The target is a CarD C-terminal domain-containing protein from Gammaproteobacteria.

Target sequence: MSAKEAREIINHLKKWQGKLSGKWKVRATANQATIDKGDPFGYAELVKGLSVMQEQITLSATDRKHLNHGIEFLCEELADALGKTHDRVRQIIDKATASQPTVA

Starting nanobody, numbered sequentially along the chain: EVQLVESGGGLVQPGRSLTLSCAASGFPISGAEVGWYRQAPGKQRELVAAIQDGDIMYADSVKGRFTISRDNAKNSIYLQMNSLRPEDTALYYCAIIEYRYDGGLVSELRAYWGQGTQVTVSS

Structure prediction before any mutation:
């Protein structure tokens, strides 16, 4: 992908609101379909949504597998496109997915 | 006010059984996502077992040994733990996960936690 596309994906990761289904089976099926499609914007939504959810509850094994896969995909694609290390891109992703403090 | 009170923990020998109970008040558990979590010293909190809409999930490490159940009439959640091992030693929490929806998607998620009950498995 181009550096312009990479910046658009990072912006999408920042702005997307992280709304996923609360239903385990529906969420897992949708996230697996996103992985199968390979669309970087879909991966950004998957990563944002699960990262936000992880701040409030412990994710299931399936959710953690999907989140880890999405993060690895974005790290590889963005690092290549931006000419940055995986570690630096991971920091960018972590900052972009940080939600506002959640009131318990 | 939502309150969750766990009980039934203790010190037991390997191979023995325990039943944990969680009495919920201020929130009906019917229709909610409910579960048991545990945290061992120096480790992250992990899911043990949960119920959502009749579906049940177990951590791989407890499948076949632990059984989650609930009694909607008593507003209580249970965890039957059989064949206990030293690695099951942890502080066990019950939880209720409340989802609020707008247009069929989660608009807000809230988790309610108990104080925990200690389970220690040692010879």
């Amino acid at each position: 992908m181009s550096a312009k596309e990479a910046r658009e994906i990072i912006n999408h990761l920042k702005k997307w609101q992280g709304k996923l289904s609360g239903k385990w089976k529906v969420r897992a099926t949708a996230n697996q379909a996103t992985i199968d499609k390979g669309d970087p914007f879909g991966y950004a939504e998957l990563v944002k949504g699960l990262s936000v959810m992880q701040e409030q509850i412990t994710l299931s094994a399936t959710d953690r597998k999907h989140l880890n896969h999405g993060i690895e995909f974005l790290c590889e694609e963005l690092a290549d496109a931006l000419g940055k290390t995986h570690d630096r891109v991971r920091q960018i992703i972590d900052k972009a997915t940080a939600s506002q403090p959640t009131v318990a | 006010e939502v309150q969750l009170v766990e009980s039934g923990g203790g010190l037991v020998q390997p191979g023995r059984s325990l039943t944990l109970s969680c009495a919920a008040s201020g929130f009906p558990i019917s229709g909610a996502e409910v579960g048991w979590y545990r945290q061992a010293p120096g480790k992250q909190r992990e899911l043990v077992a949960a119920i959502q809409d009749g579906d049940i999930m177990y951590a791989d490490s407890v499948k076949g040994r632990f059984t989650i159940s609930r009694d909607n009439a008593k507003n209580s959640i249970y965890l039957q733990m059989n064949s206990l091992r030293p690695e099951d030693t942890a502080l066990y929490y019950c939880a209720i996960i409340e989802y609020r929806y707008d247009g069929g998607l989660v608009s807000e998620l809230r988790a309610y936690w108990g104080q925990g009950t200690q389970v220690t498995v040692s010879s």

All structures and outcomes here are computed predictions about the interface, not measurements.

## Variant 1: V106→T, L109→A

The predicted outcome of these CDR3 changes is a more stable complex. V106 only grazes the target's K19–G22 loop, whereas T106 forms a backbone-to-backbone hydrogen bond with L20 there. A109 gives up leucine's packing against target M53, Q56 and I57 for a backbone hydrogen bond to Q56.

Nearby, binder D102 gains a salt bridge to target K19, and binder L105 settles against target L20 and S21, suggesting that CDR3 reseats itself. This variant becomes the reference, the design that further changes build on and are compared with.

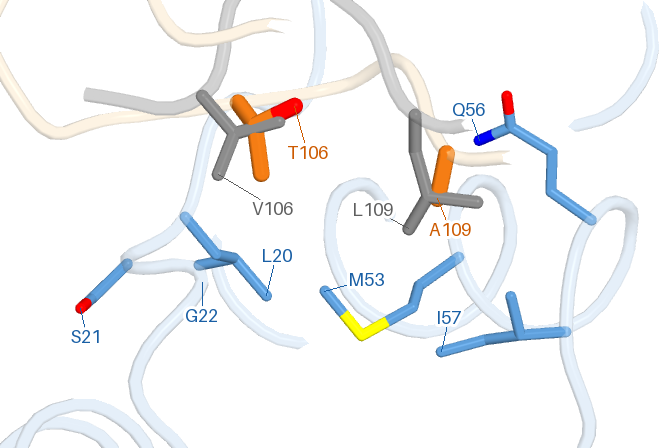
V106→T and L109→A, with old side chains gray, new ones orange, and target residues including L20, M53 and Q56 blue. In every panel, a dashed line is a polar contact in that particular model; the description keeps to bonds found in a majority of the models.

## Variant 2: E33→L, D53→Y

With these changes present, predicted binding appears greatly diminished. In the reference, E33 lies against target W24 and D53 forms a salt bridge with target K23. Tyrosine cannot keep that charge pair, which may contribute, but the variant has no reliable pose to check.

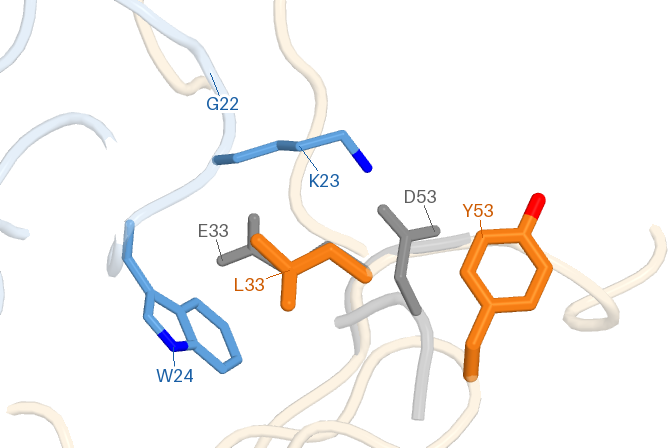
E33→L and D53→Y overlaid on the reference pose, near target G22, K23 and W24.

## Variant 3: Y101→F, L105→F

With both phenylalanines installed, the nanobody is expected to be an inferior binder. Position 101 loses its contact with target G22. F105 only brushes target K19 and L20, where leucine rests against both and S21. A rigid ring may fit this loop less well than a branched chain.

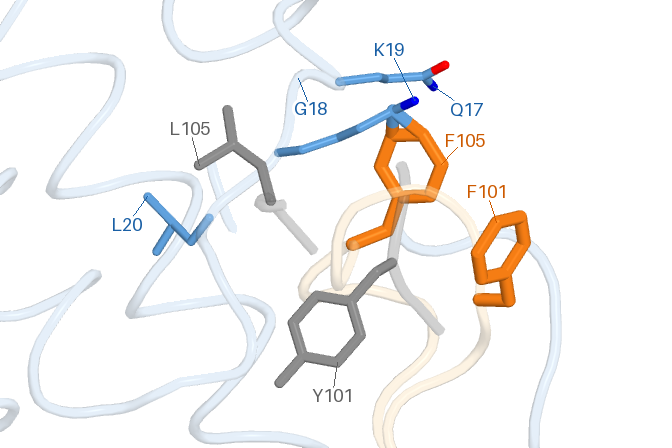
Y101→F and L105→F near target Q17–L20, with the old binder overlaid on the new pose.

## Variant 4: I51→V, A109→T

As I read the prediction, this pair is a loss for binding. Position 51 hardly reaches target W24 either way. T109 keeps the backbone bond to target Q56 and adds packing with Q56 and I57, but binder S107 loses its contact with target K19. Extra bulk at 109 may shift the loop unfavorably.

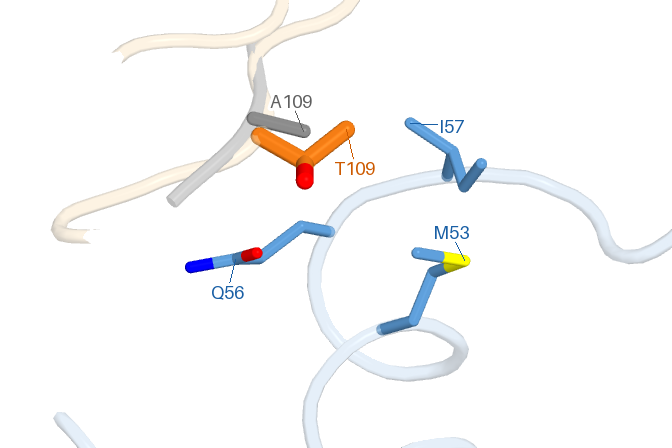
A109→T beside target M53, Q56 and I57.

## Variant 5: A50→Y, T106→E

The expected effect is that binding gets much weaker, and no dependable pose emerges. The reference's A50 sits against target W24, where tyrosine may not fit. Glutamate also adds charge where binder T106 pairs with the backbone of target L20. Either could be responsible.

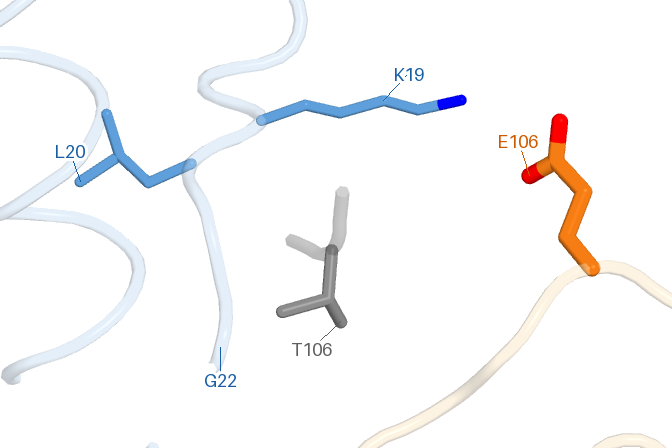
T106→E overlaid on the reference pose, near target K19, L20 and G22.

## Variant 6: Y99→W, D102→G

On a quick pass, this pair seems to help predicted binding. W99 keeps tyrosine's contact with target G22 and also reaches M53 and I57, nonpolar side chains that suit a larger ring.

G102 gives up the salt bridge to target K19, while binder Y101 and L105 lose packing along target L20–G22. The new hydrophobic contact plausibly outweighs these losses, though glycine's flexibility could also help. This becomes the reference.

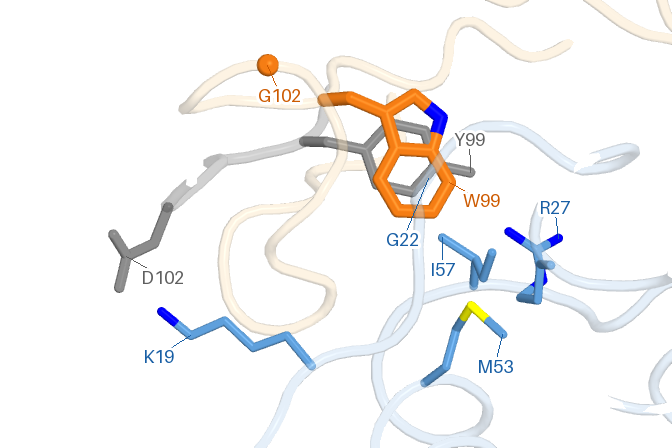
Y99→W and D102→G with target K19, G22, M53 and I57.

## Variant 7: I51→G, S107→H

The computed outcome is a strongly destabilized complex with no trustworthy pose. Binder I51 has little contact with target W24, so glycine may instead cost the nanobody internal support. Histidine adds bulk where binder S107 makes a backbone hydrogen bond to target Q56.

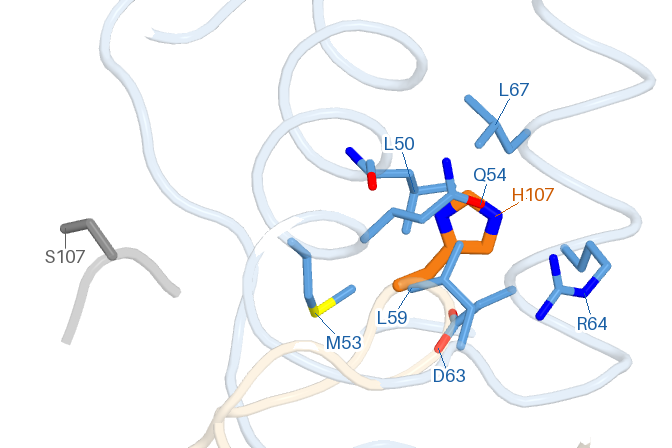
S107→H overlaid on the reference pose, with target residues including M53, Q54 and R64.

## Variant 8: A50→Y, W99→S

In the presence of these changes, modelled binding appears sharply reduced, and the binder's placement is uncertain. Serine is too short to span target G22, M53 and I57 as tryptophan does. Y50 may again crowd target W24, although neither variant containing it isolates the effect.

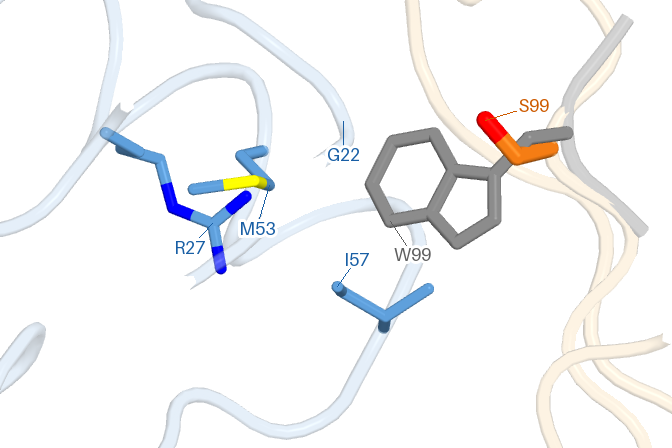
W99→S overlaid on the reference pose, near target G22, M53 and I57.

## Variant 9: E33→Y, G104→S

With these installed, the design is predicted to be a far poorer binder, without a credible pose. Tyrosine may be too large for E33's place against target W24. Binder G104 has no consistent target contact, so any cost there might come from restricting the loop's backbone.

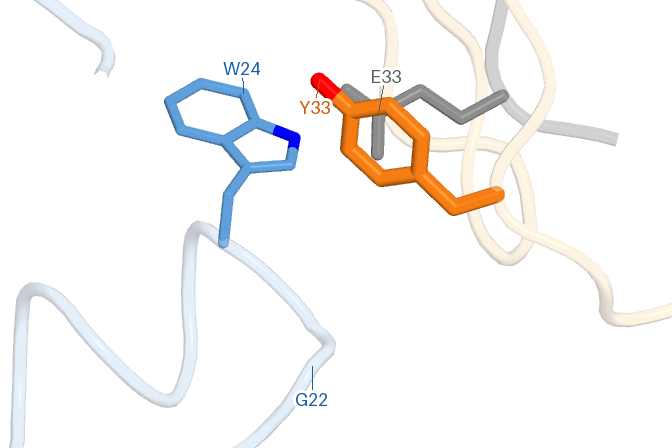
E33→Y beside target G22 and W24.

## Variant 10: Y101→E, E108→M

The way I see it, this pair is a predicted gain for binding. E108 only skims target Q56, but M108 packs against target L20 and M53 and makes a backbone hydrogen bond to Q56. A flexible nonpolar chain probably suits that patch better than a carboxylate.

Y101 has no stable contact in the reference, whereas E101 makes a backbone hydrogen bond to target K19, as binder G103 now does. Binder L105 also picks up target Q17 and K48. Both changes join the reference.

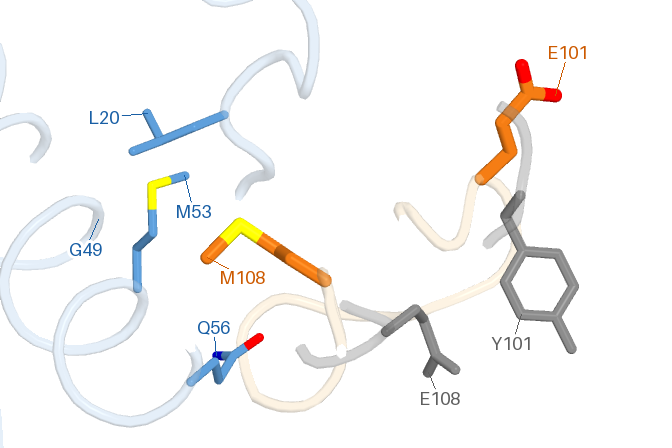
Y101→E and E108→M with target L20, G49, M53 and Q56.

## Variant 11: W99→R, G102→D

The likely effect, as computed, is much weaker binding. Arginine puts a charge where tryptophan covers target M53 and I57, probably a poor match. Restoring D102, previously paired with target K19, does not compensate, and no convincing pose is found.

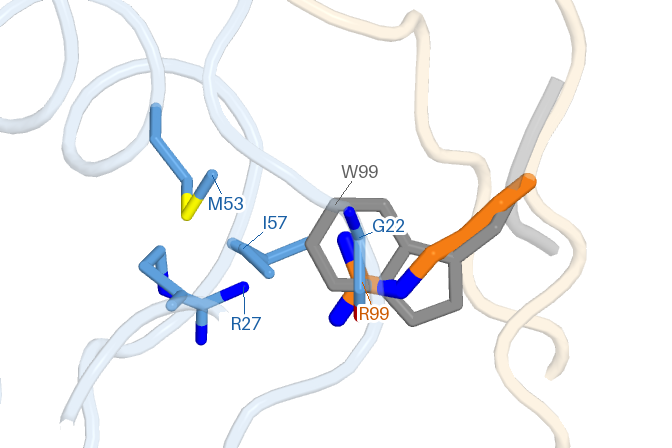
W99→R with target G22, R27, M53 and I57.

## Variant 12: Q52→F, M108→N

At a glance, this pair seems to hurt predicted binding badly, leaving the pose unresolved. Binder Q52 hydrogen-bonds to the backbone of target G22 and W24, which a phenylalanine side chain cannot do. Asparagine is shorter and more polar than methionine, so it probably covers target L20 and M53 poorly.

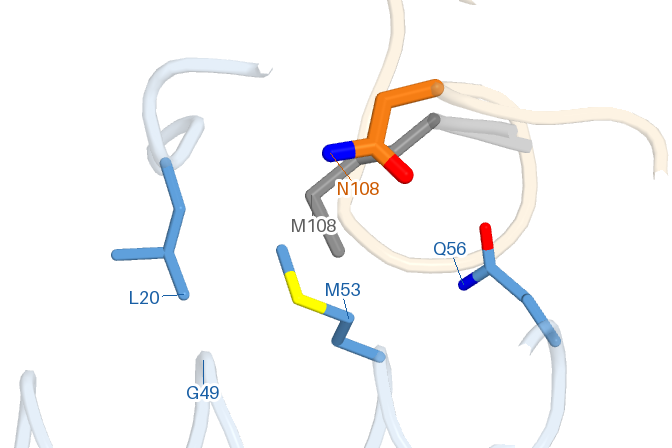
M108→N overlaid on the reference pose, near target L20, M53 and Q56.

## Variant 13: E33→K, Q52→A

The modelled outcome is a far less stable complex with no reliable geometry. Alanine removes the glutamine's hydrogen-bonding group and most of its surface against target K23 and W24. K33 reverses a charge beside target W24, whose neighbors K23 and K25 might repel it.

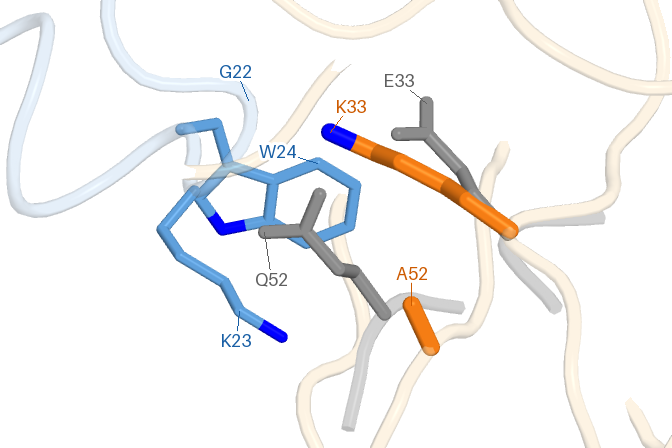
E33→K and Q52→A overlaid on the reference pose, near target G22–W24.

## Variant 14: M57→V, W99→G

With this pair present, predicted binding appears severely diminished, and the pose is uncertain. Glycine removes the whole side chain that meets target G22, M53 and I57, while valine shortens one that touches target W24. Lost packing at either site could explain it.

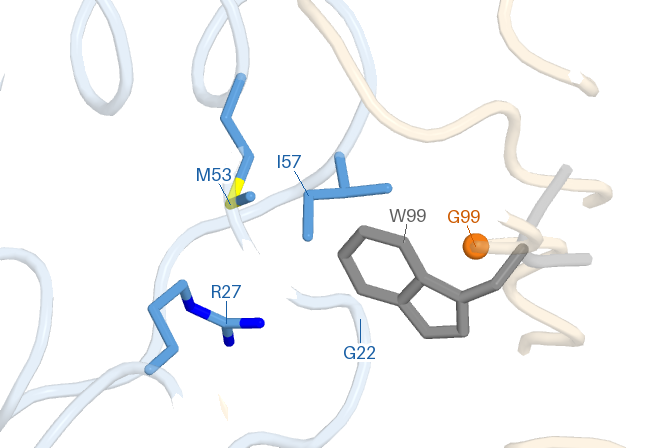
W99→G overlaid on the reference pose, near target G22, M53 and I57.

## Variant 15: W99→Y, T106→V

With both starting residues reinstalled, the binder is expected to be inferior. Y99 keeps target G22 but loses M53 and I57. V106 gains a backbone hydrogen bond to target Q56, which T106 only brushes in the reference. The contacts therefore point to losing tryptophan as the cost, consistent with variant 6.

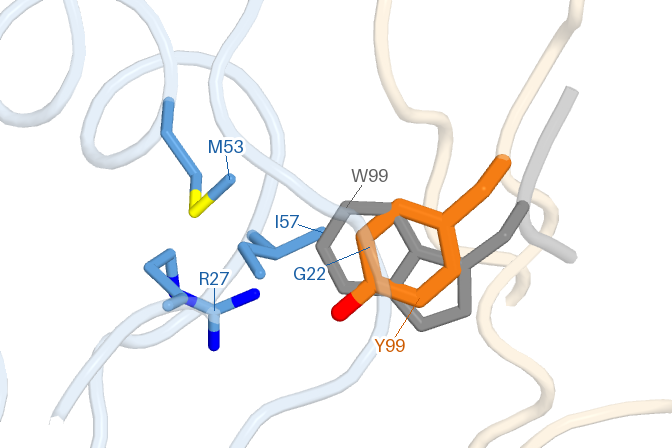
W99→Y with target G22, R27, M53 and I57.

## Variant 16: D53→W, G103→D

I read this as a large loss for predicted binding, with no dependable pose. Like tyrosine earlier, tryptophan at 53 cannot form the salt bridge with target K23. Replacing binder G103 may also disturb its backbone bond to target K19.

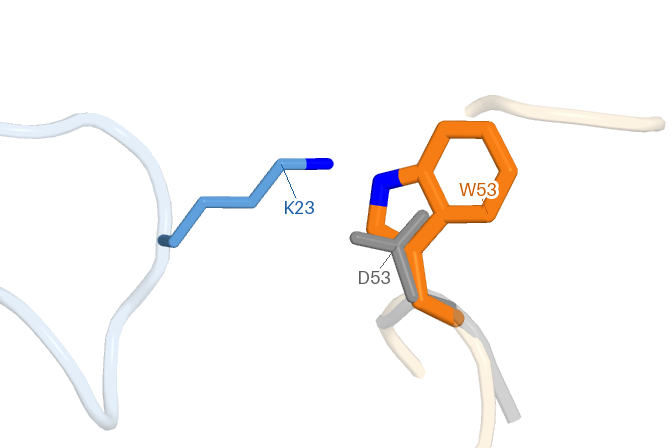
D53→W overlaid on the reference pose, beside target K23.

## Variant 17: Q52→A, E101→W

The predicted effect is that binding gets far weaker, and the pose cannot be trusted. A52 again lacks the amide that bonds to the backbone of target G22 and W24. A bulky W101 might also upset that position's backbone bond to target K19.

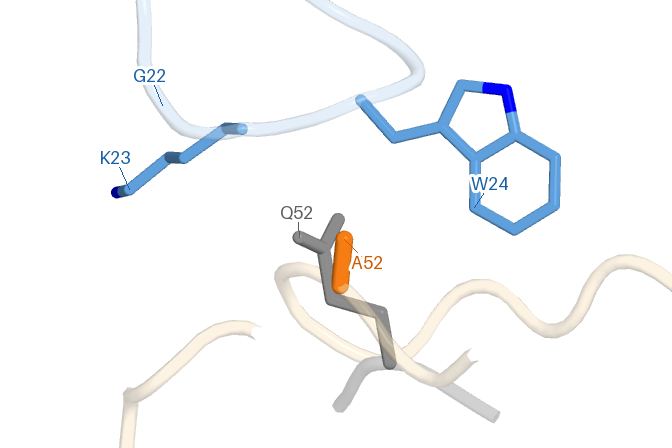
Q52→A beside target G22, K23 and W24.

## What the target favors

The best design is variant 10, predicted to bind far better than the start. It carries Y99→W, Y101→E, D102→G, V106→T, E108→M and L109→A, all in CDR3.

Final sequence: EVQLVESGGGLVQPGRSLTLSCAASGFPISGAEVGWYRQAPGKQRELVAAIQDGDIMYADSVKGRFTISRDNAKNSIYLQMNSLRPEDTALYYCAIIEWREGGGLTSMARAYWGQGTQVTVSS

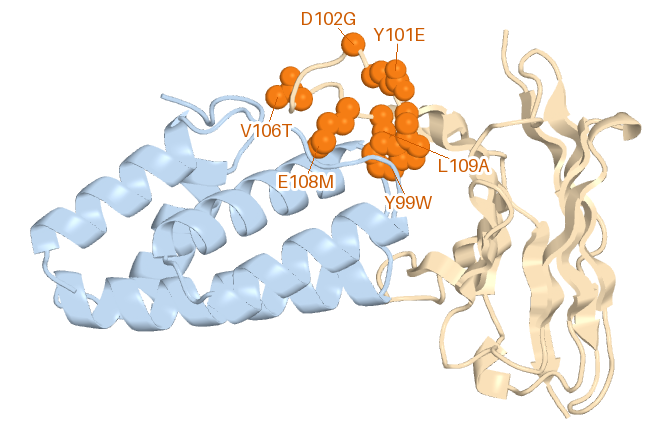
The final complex, with the target pale blue, the binder pale orange and side chains that differ from the start as orange spheres.

Because the changes come in pairs, preferences at single positions are inferences. The predictions favor large nonpolar side chains on the target's L20, M53 and I57 patch, supplied by binder W99 and M108. They also favor a CDR3 that makes backbone hydrogen bonds to target K19 and Q56, with small residues at 102, 103 and 109.

Around target W24, they favor keeping the binder's original residues: a small A50, E33 and M57 for packing, and Q52 for hydrogen bonds. The acidic binder residues D53 and D55 pair with target K23 and K25, while framework Y37, R45 and W113 hold target T58.

On the binder, the predictions argue against shrinking or charging 99, putting polar side chains at 108, adding aromatic bulk at 33 or 50, and removing the amide at 52 or the negative charge at 53.